# Designing a helical minibinder for a DUF2442 protein

The surface this binder covers on its target, a DUF2442 domain-containing protein, is made of strands and loops, with a hydrophobic patch among charged and polar side chains. The 74-residue minibinder lays two helices across it. Nothing here has been tested in the lab: all structures and binding effects are a model's predictions.

Target sequence: MAAPRLKITALRAAIPFKLSVSFSDGTHGVFNAAPMLAERGEGTEPLRDRGYFAKVELVNGRPIWPNYFDISPQWLQEEMERRGELERPKPPRRSLGSA

Starting binder: SLSEEELEAFLAAFRKAFLKELREFESEVEEEIDKVGDPELAEILWDELDRFRRASFRRMRRFKRRARRELYDA

In silico complex, binder last:
């Protein structure tokens, strides 16, 4: 079954090289971008400057930098979960929606 | 210089316009993909949209880099 495509609903750059992220499914957290930026590549190299990193914008639910580097929301959420950086909203055990 | 400032202003305006049009295009395609019942087909179509976006961004980066080289290298 195709689920609605995940989008980022709130995004803020934080020092050093972190992104505070909220997702359309209610999850949220702080992504440590430093390991991703340590990879050598033309797309990520400018982001190693703190001022440049802070220029990220949220466009159609995706983080995008001035050089067009962007991050997939699905990849980002999966990576944050793998790293223990993702917090889920507390499931409503007695909620009518959870039945 | 003024030419450098003008180029950077153009590139910023071009980026803004491009991303606005891309967002509108993607929204329409996403709406159509959401109508697809077969989840394997839908995933293929999402992948193709992602490939289109990546190619478009690569083209924009190349354009920006070339324009700067032509102006700043002179």

Initially, binder Phe18, Leu19, Phe57 and Met60 cover the patch formed by target Val59, Ile64 and Tyr68. Binder Arg15 and Glu30 form salt bridges with target Glu57 and Lys7, respectively. Each mutant is made from, and compared with, the current lead, meaning the best design so far.

Mutant 1. Glu30Asp, in helix 1, leaves predicted affinity about the same. The shorter acid keeps the salt bridge to target Lys7 and adds a hydrogen bond to target Asn60, while binder Lys64 settles against target Tyr68. The extra contacts bring no clear gain, so the starting design remains the current lead.

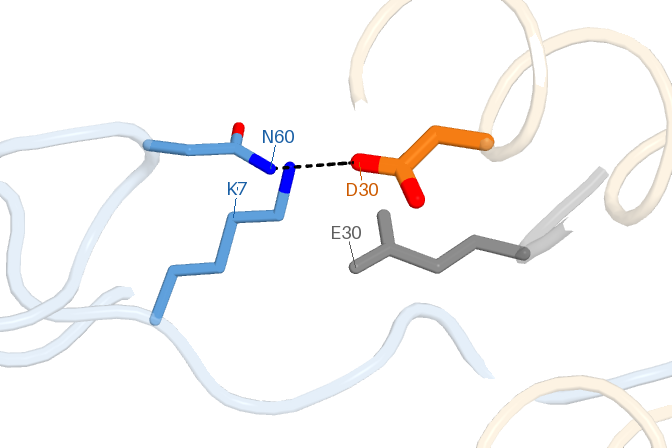
Glu30Asp beside target Lys7 and Asn60, with the old side chain gray, the new one orange and target residues blue. Throughout, dashed lines are the polar contacts of just the one model drawn; a bond that most other predictions lack is treated as absent in the text.

Mutant 2. Arg15Gln/Phe57Tyr, one mutation in each helix, ranks worse. Besides pairing with target Glu57, binder Arg15 hydrogen-bonds to the target's Trp65 backbone and lies against its Pro66 and Tyr68. Binder Phe57 rests on target Ile64, Tyr68 and Asp70. The mutant cannot be placed reliably, and either the lost charge or the added hydroxyl could be responsible.

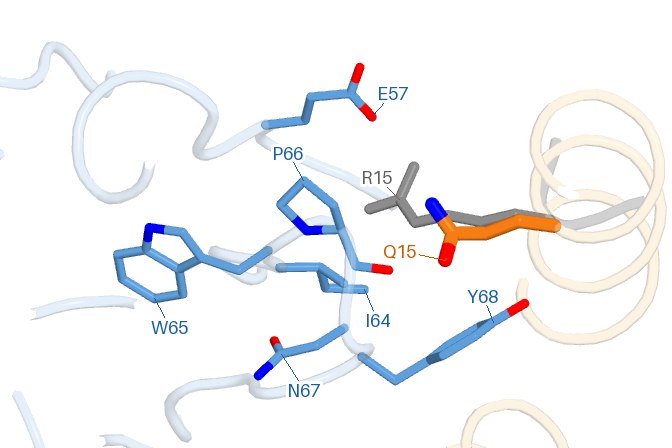
Arg15Gln, overlaid on the current lead's pose, with target Glu57, Trp65, Pro66 and Tyr68.

Mutant 3. Glu30Arg is computed to be strongly unfavorable. Its binding position is uncertain, but a positive side chain now replaces the partner of target Lys7. Since aspartate is tolerated here, charge probably matters more than exact length.

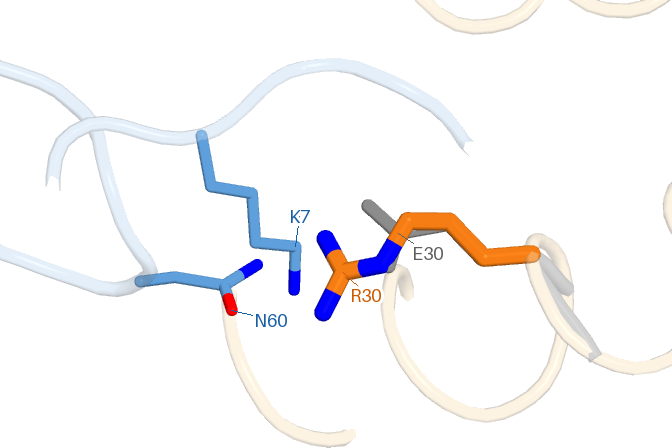
Glu30Arg, superimposed on the current lead's pose, near target Lys7 and Asn60.

Mutant 4. With Met60Glu, in helix 2, predicted affinity falls sharply. Methionine lies against target Tyr68, and no dependable arrangement emerges for glutamate. A likely reason is that a carboxylate is costly to strip of water and offers the aromatic ring little in return.

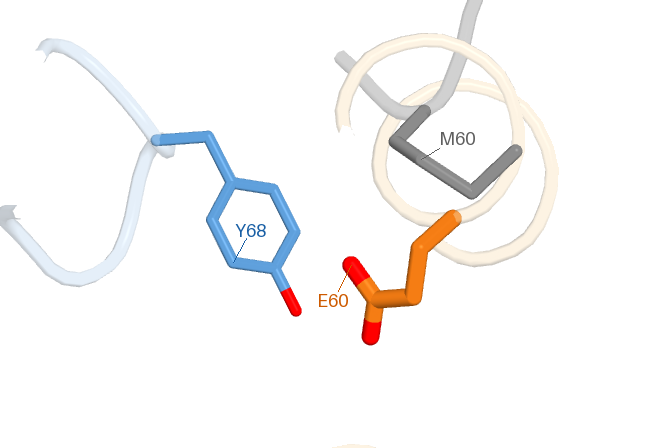
Met60Glu next to target Tyr68.

Mutant 5. Phe14Thr/Glu26Met, both in helix 1, gives a poorer predicted binder. Binder Phe14 only grazes target Tyr68, while binder Glu26 hydrogen-bonds to target Asn60. Methionine is a weak substitute for that bond and threonine may destabilize the helix, but the modelled complex is too uncertain to confirm either idea.

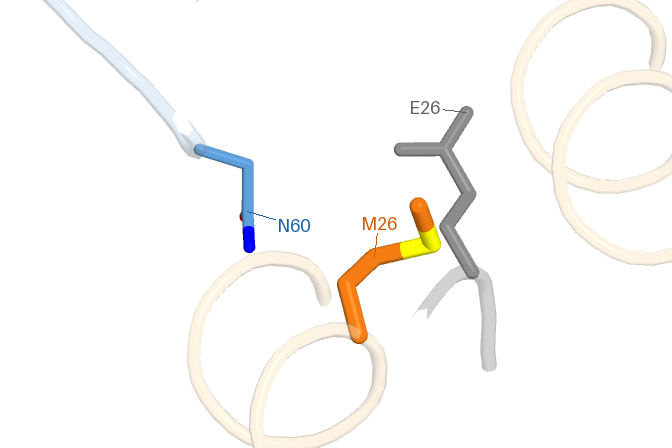
Glu26Met alongside target Asn60.

Mutant 6. Arg15His/Glu43Trp ranks far worse. Histidine lacks the reach and dependable charge that binder Arg15 offers target Glu57. Tryptophan adds bulk in helix 2, where binder Glu43 just brushes target Arg5. The mutant has no trustworthy placement, and the two effects cannot be separated.

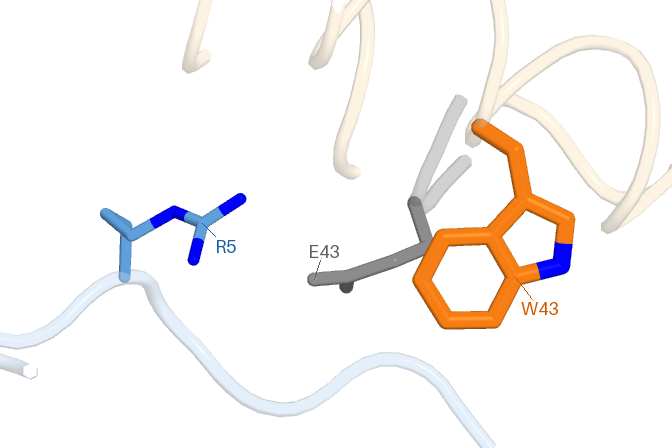
Glu43Trp, laid onto the current lead's pose, near target Arg5.

Mutant 7. Arg61Glu, in helix 2, is predicted to be very harmful. Arginine stretches along target Asn67 and Tyr68. Where glutamate would sit is unclear, but a shorter, oppositely charged side chain plausibly suits this loop poorly.

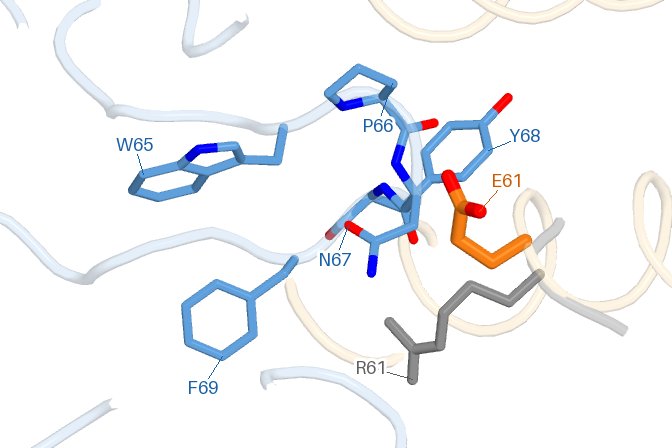
Arg61Glu, overlaid on the current lead's pose, with target Trp65 through Phe69.

Mutant 8. Predicted affinity falls with Phe14Leu/Phe57Met. Leucine skims target Tyr68 much as phenylalanine does. Methionine keeps contact with target Ile64 and Tyr68 but loses target Asp70. A flat ring may fill that space better, although the mutation at position 14 could also contribute.

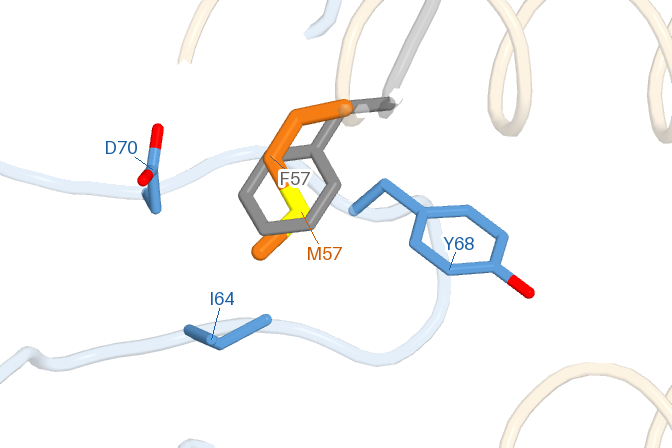
Phe57Met among target Ile64, Tyr68 and Asp70.

Mutant 9. Arg23Ala, in helix 1, is computed to be favorable. Arginine leans on target Asn60, whereas alanine makes only glancing contact with target Val59 and Asn60. The contacts alone do not explain the gain; alanine may steady the helix or avoid the cost of immobilizing a long side chain. This mutant becomes the current lead.

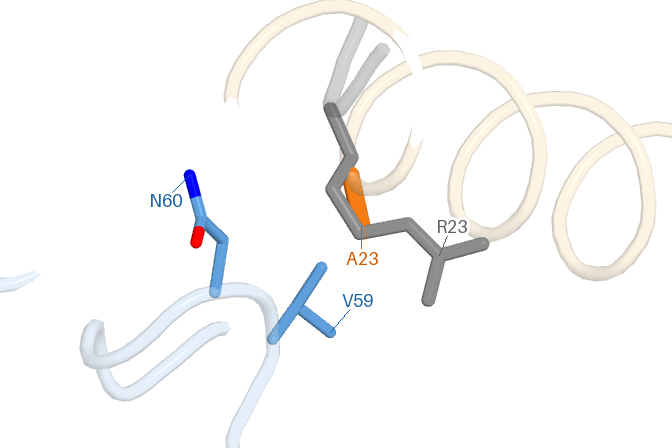
Arg23Ala beside target Val59 and Asn60.

Mutant 10. Trp46Tyr, in helix 2, ranks better. Both rings lie against target Arg5, a familiar pairing of aromatic and positive groups. Binder Asp34 also gains contact with target Pro4, so the smaller ring may let the target's N-terminal segment settle closer. The mutation is carried forward.

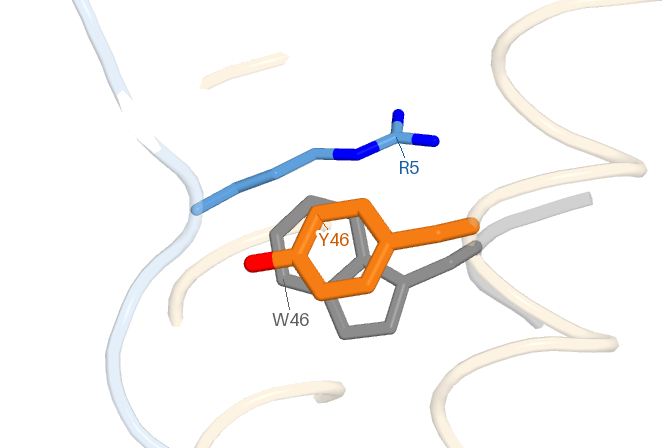
Trp46Tyr with target Arg5.

Mutant 11. With Asp34Glu/Lys64Gln, predicted affinity rises. In helix 1, glutamate keeps the contact with target Pro4, and both its backbone and that of binder Val36 now hydrogen-bond to the backbone of target Ala2. In helix 2, lysine only brushes target Pro66 and Asn67 in the current lead, whereas glutamine hydrogen-bonds to the Pro66 backbone and rests on target Tyr68. Either mutation could account for the gain, and both join the current lead.

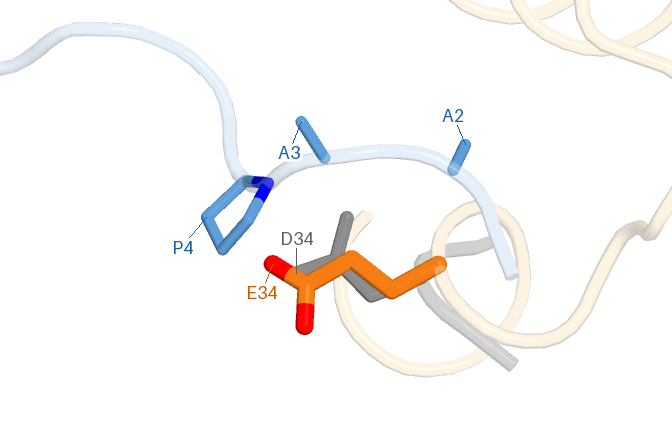
Asp34Glu alongside target Ala2, Ala3 and Pro4.

Mutant 12. Arg15Ile is a poorer predicted binder. Isoleucine still sits against target Pro66 and Tyr68, but gives up the salt bridge to target Glu57 and the hydrogen bonds to the target backbone at Trp65 and Pro66. This single mutation suggests that nonpolar contact cannot replace arginine's charged tip.

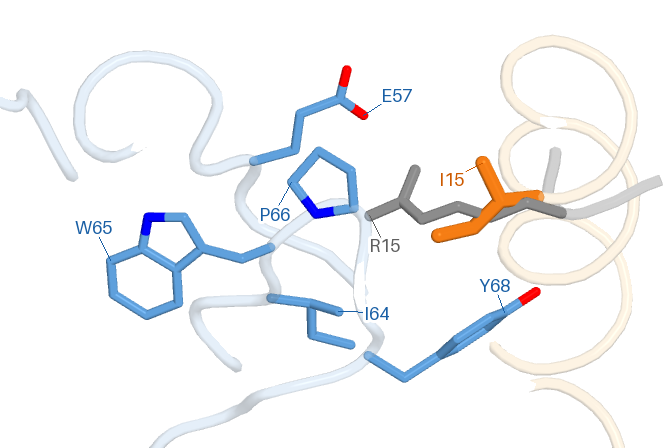
Arg15Ile with target Glu57, Trp65, Pro66 and Tyr68.

Mutant 13. Arg15Ile/Lys20Ala is computed to be strongly unfavorable. Of arginine's partners, isoleucine retains only target Tyr68. Binder Glu26 loses its hydrogen bond to target Asn60, which binder Ala23 and Glu30 now engage, and binder Gln64 shifts its hydrogen bond from target Pro66 to Tyr68. Position 20, in helix 1, has no steady target contact before or after, so any added cost is probably indirect.

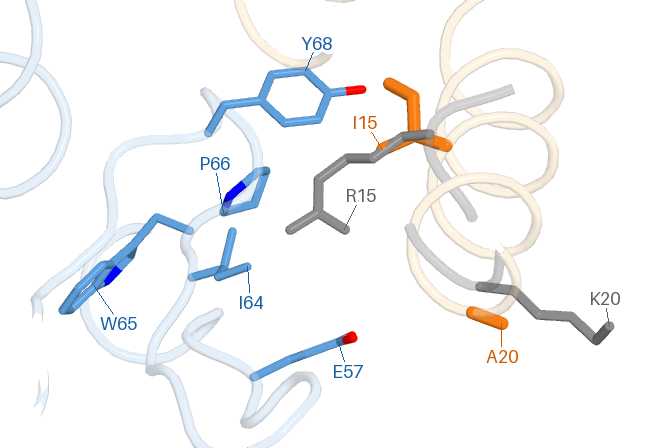
Arg15Ile/Lys20Ala, shown with target Glu57, Trp65, Pro66 and Tyr68.

Mutant 14. Arg15Ile/Phe57Tyr ranks far worse. Arginine's network gives way to a faint contact with target Tyr68, and the new tyrosine keeps target Ile64 and Tyr68 but loses Asp70. Binder Glu26 and Gln64 again lose their hydrogen bonds to target Asn60 and Pro66. The drop exceeds that of Arg15Ile alone, suggesting that the hydroxyl fits poorly, at least in this combination.

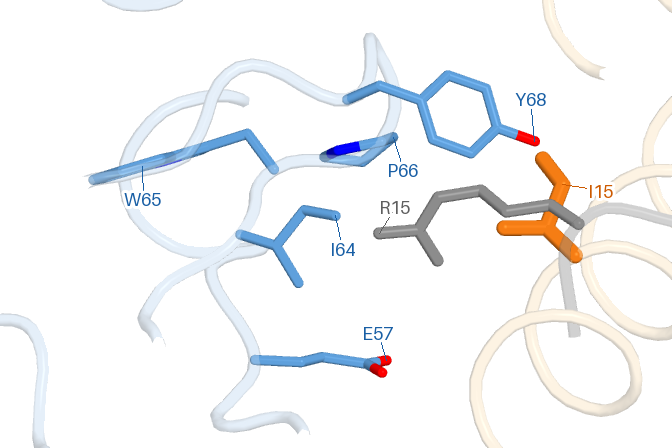
Arg15Ile in the double mutant, with target Glu57, Ile64, Trp65, Pro66 and Tyr68.

Mutant 15. Ser56Val, in helix 2, is predicted to be harmless, ranking about the same. Neither side chain makes lasting contact with the target, which probably explains the indifference. The current lead keeps serine.

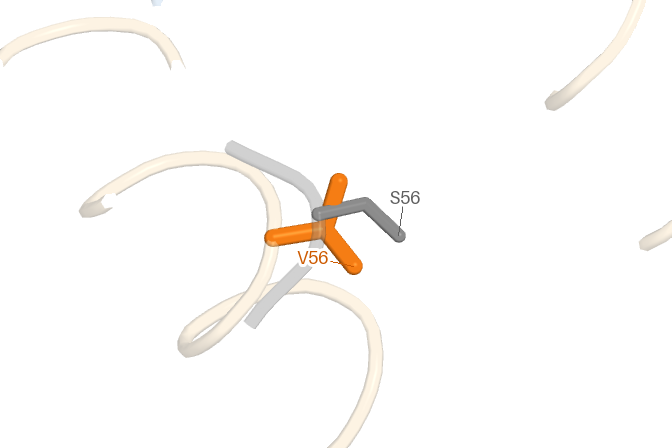
Ser56Val, with no target residue near enough to draw.

Mutant 16. Predicted affinity falls steeply with Glu26Pro/Arg61Tyr. Proline loses the hydrogen bond to target Asn60 and may distort helix 1. Tyrosine touches target Glu42, Gly43, Asn67 and Tyr68, but lacks the salt bridge to Glu42 that arginine makes in the current lead. Elsewhere, binder Leu19 leaves target Val59, binder Arg53 loses a salt bridge to target Asp70, and target Arg5 trades binder Asp50 for binder Glu43 and Asp47. Either mutation could drive this rearrangement.

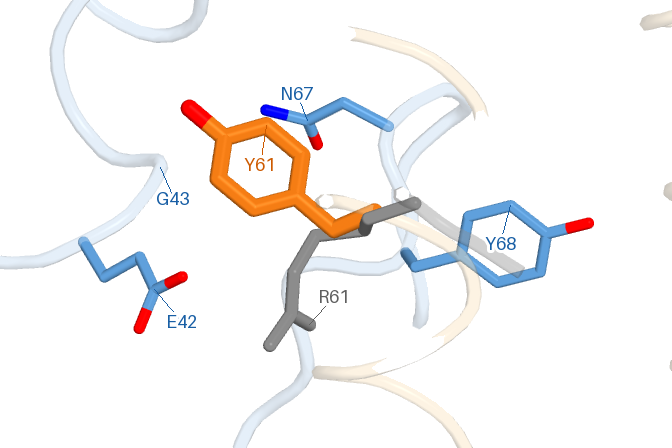
Arg61Tyr among target Glu42, Gly43, Asn67 and Tyr68.

The best design overall is mutant 11, which carries Arg23Ala/Asp34Glu/Trp46Tyr/Lys64Gln. It ranks far better than the start, and its interface is modelled with confidence.

Final binder: SLSEEELEAFLAAFRKAFLKELAEFESEVEEEIEKVGDPELAEILYDELDRFRRASFRRMRRFQRRARRELYDA

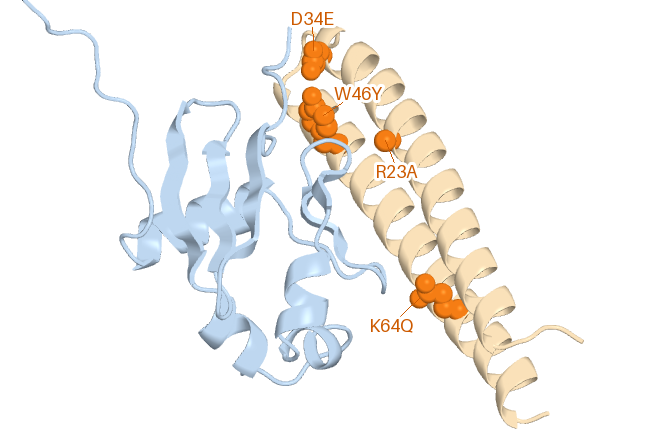
The final complex, with the target pale blue, the binder pale orange and side chains that differ from the start as orange spheres.

The predictions favor a binder that surrounds target Tyr68 and covers target Val59 and Ile64 with nonpolar side chains, here Phe18, Leu19, Phe57 and Met60. Around that patch, they favor arginine at binder position 15 for target Glu57 and the nearby backbone, and arginine at 61 for target Glu42 and Tyr68. An acid at 30 suits target Lys7, and a hydrogen-bonding residue at 26 probably suits target Asn60.

The predicted gains come from a small alanine at binder position 23, tyrosine at 46 against target Arg5, and the binder pair Glu34 and Gln64, tested only together, which engage the target's backbone. The models argue against reversing the charge at binder position 30 or 61, placing an acid at 60, or removing the arginine at 15. Replacing binder Phe57 or putting proline in helix 1 also looks risky, though that evidence comes only from double mutants.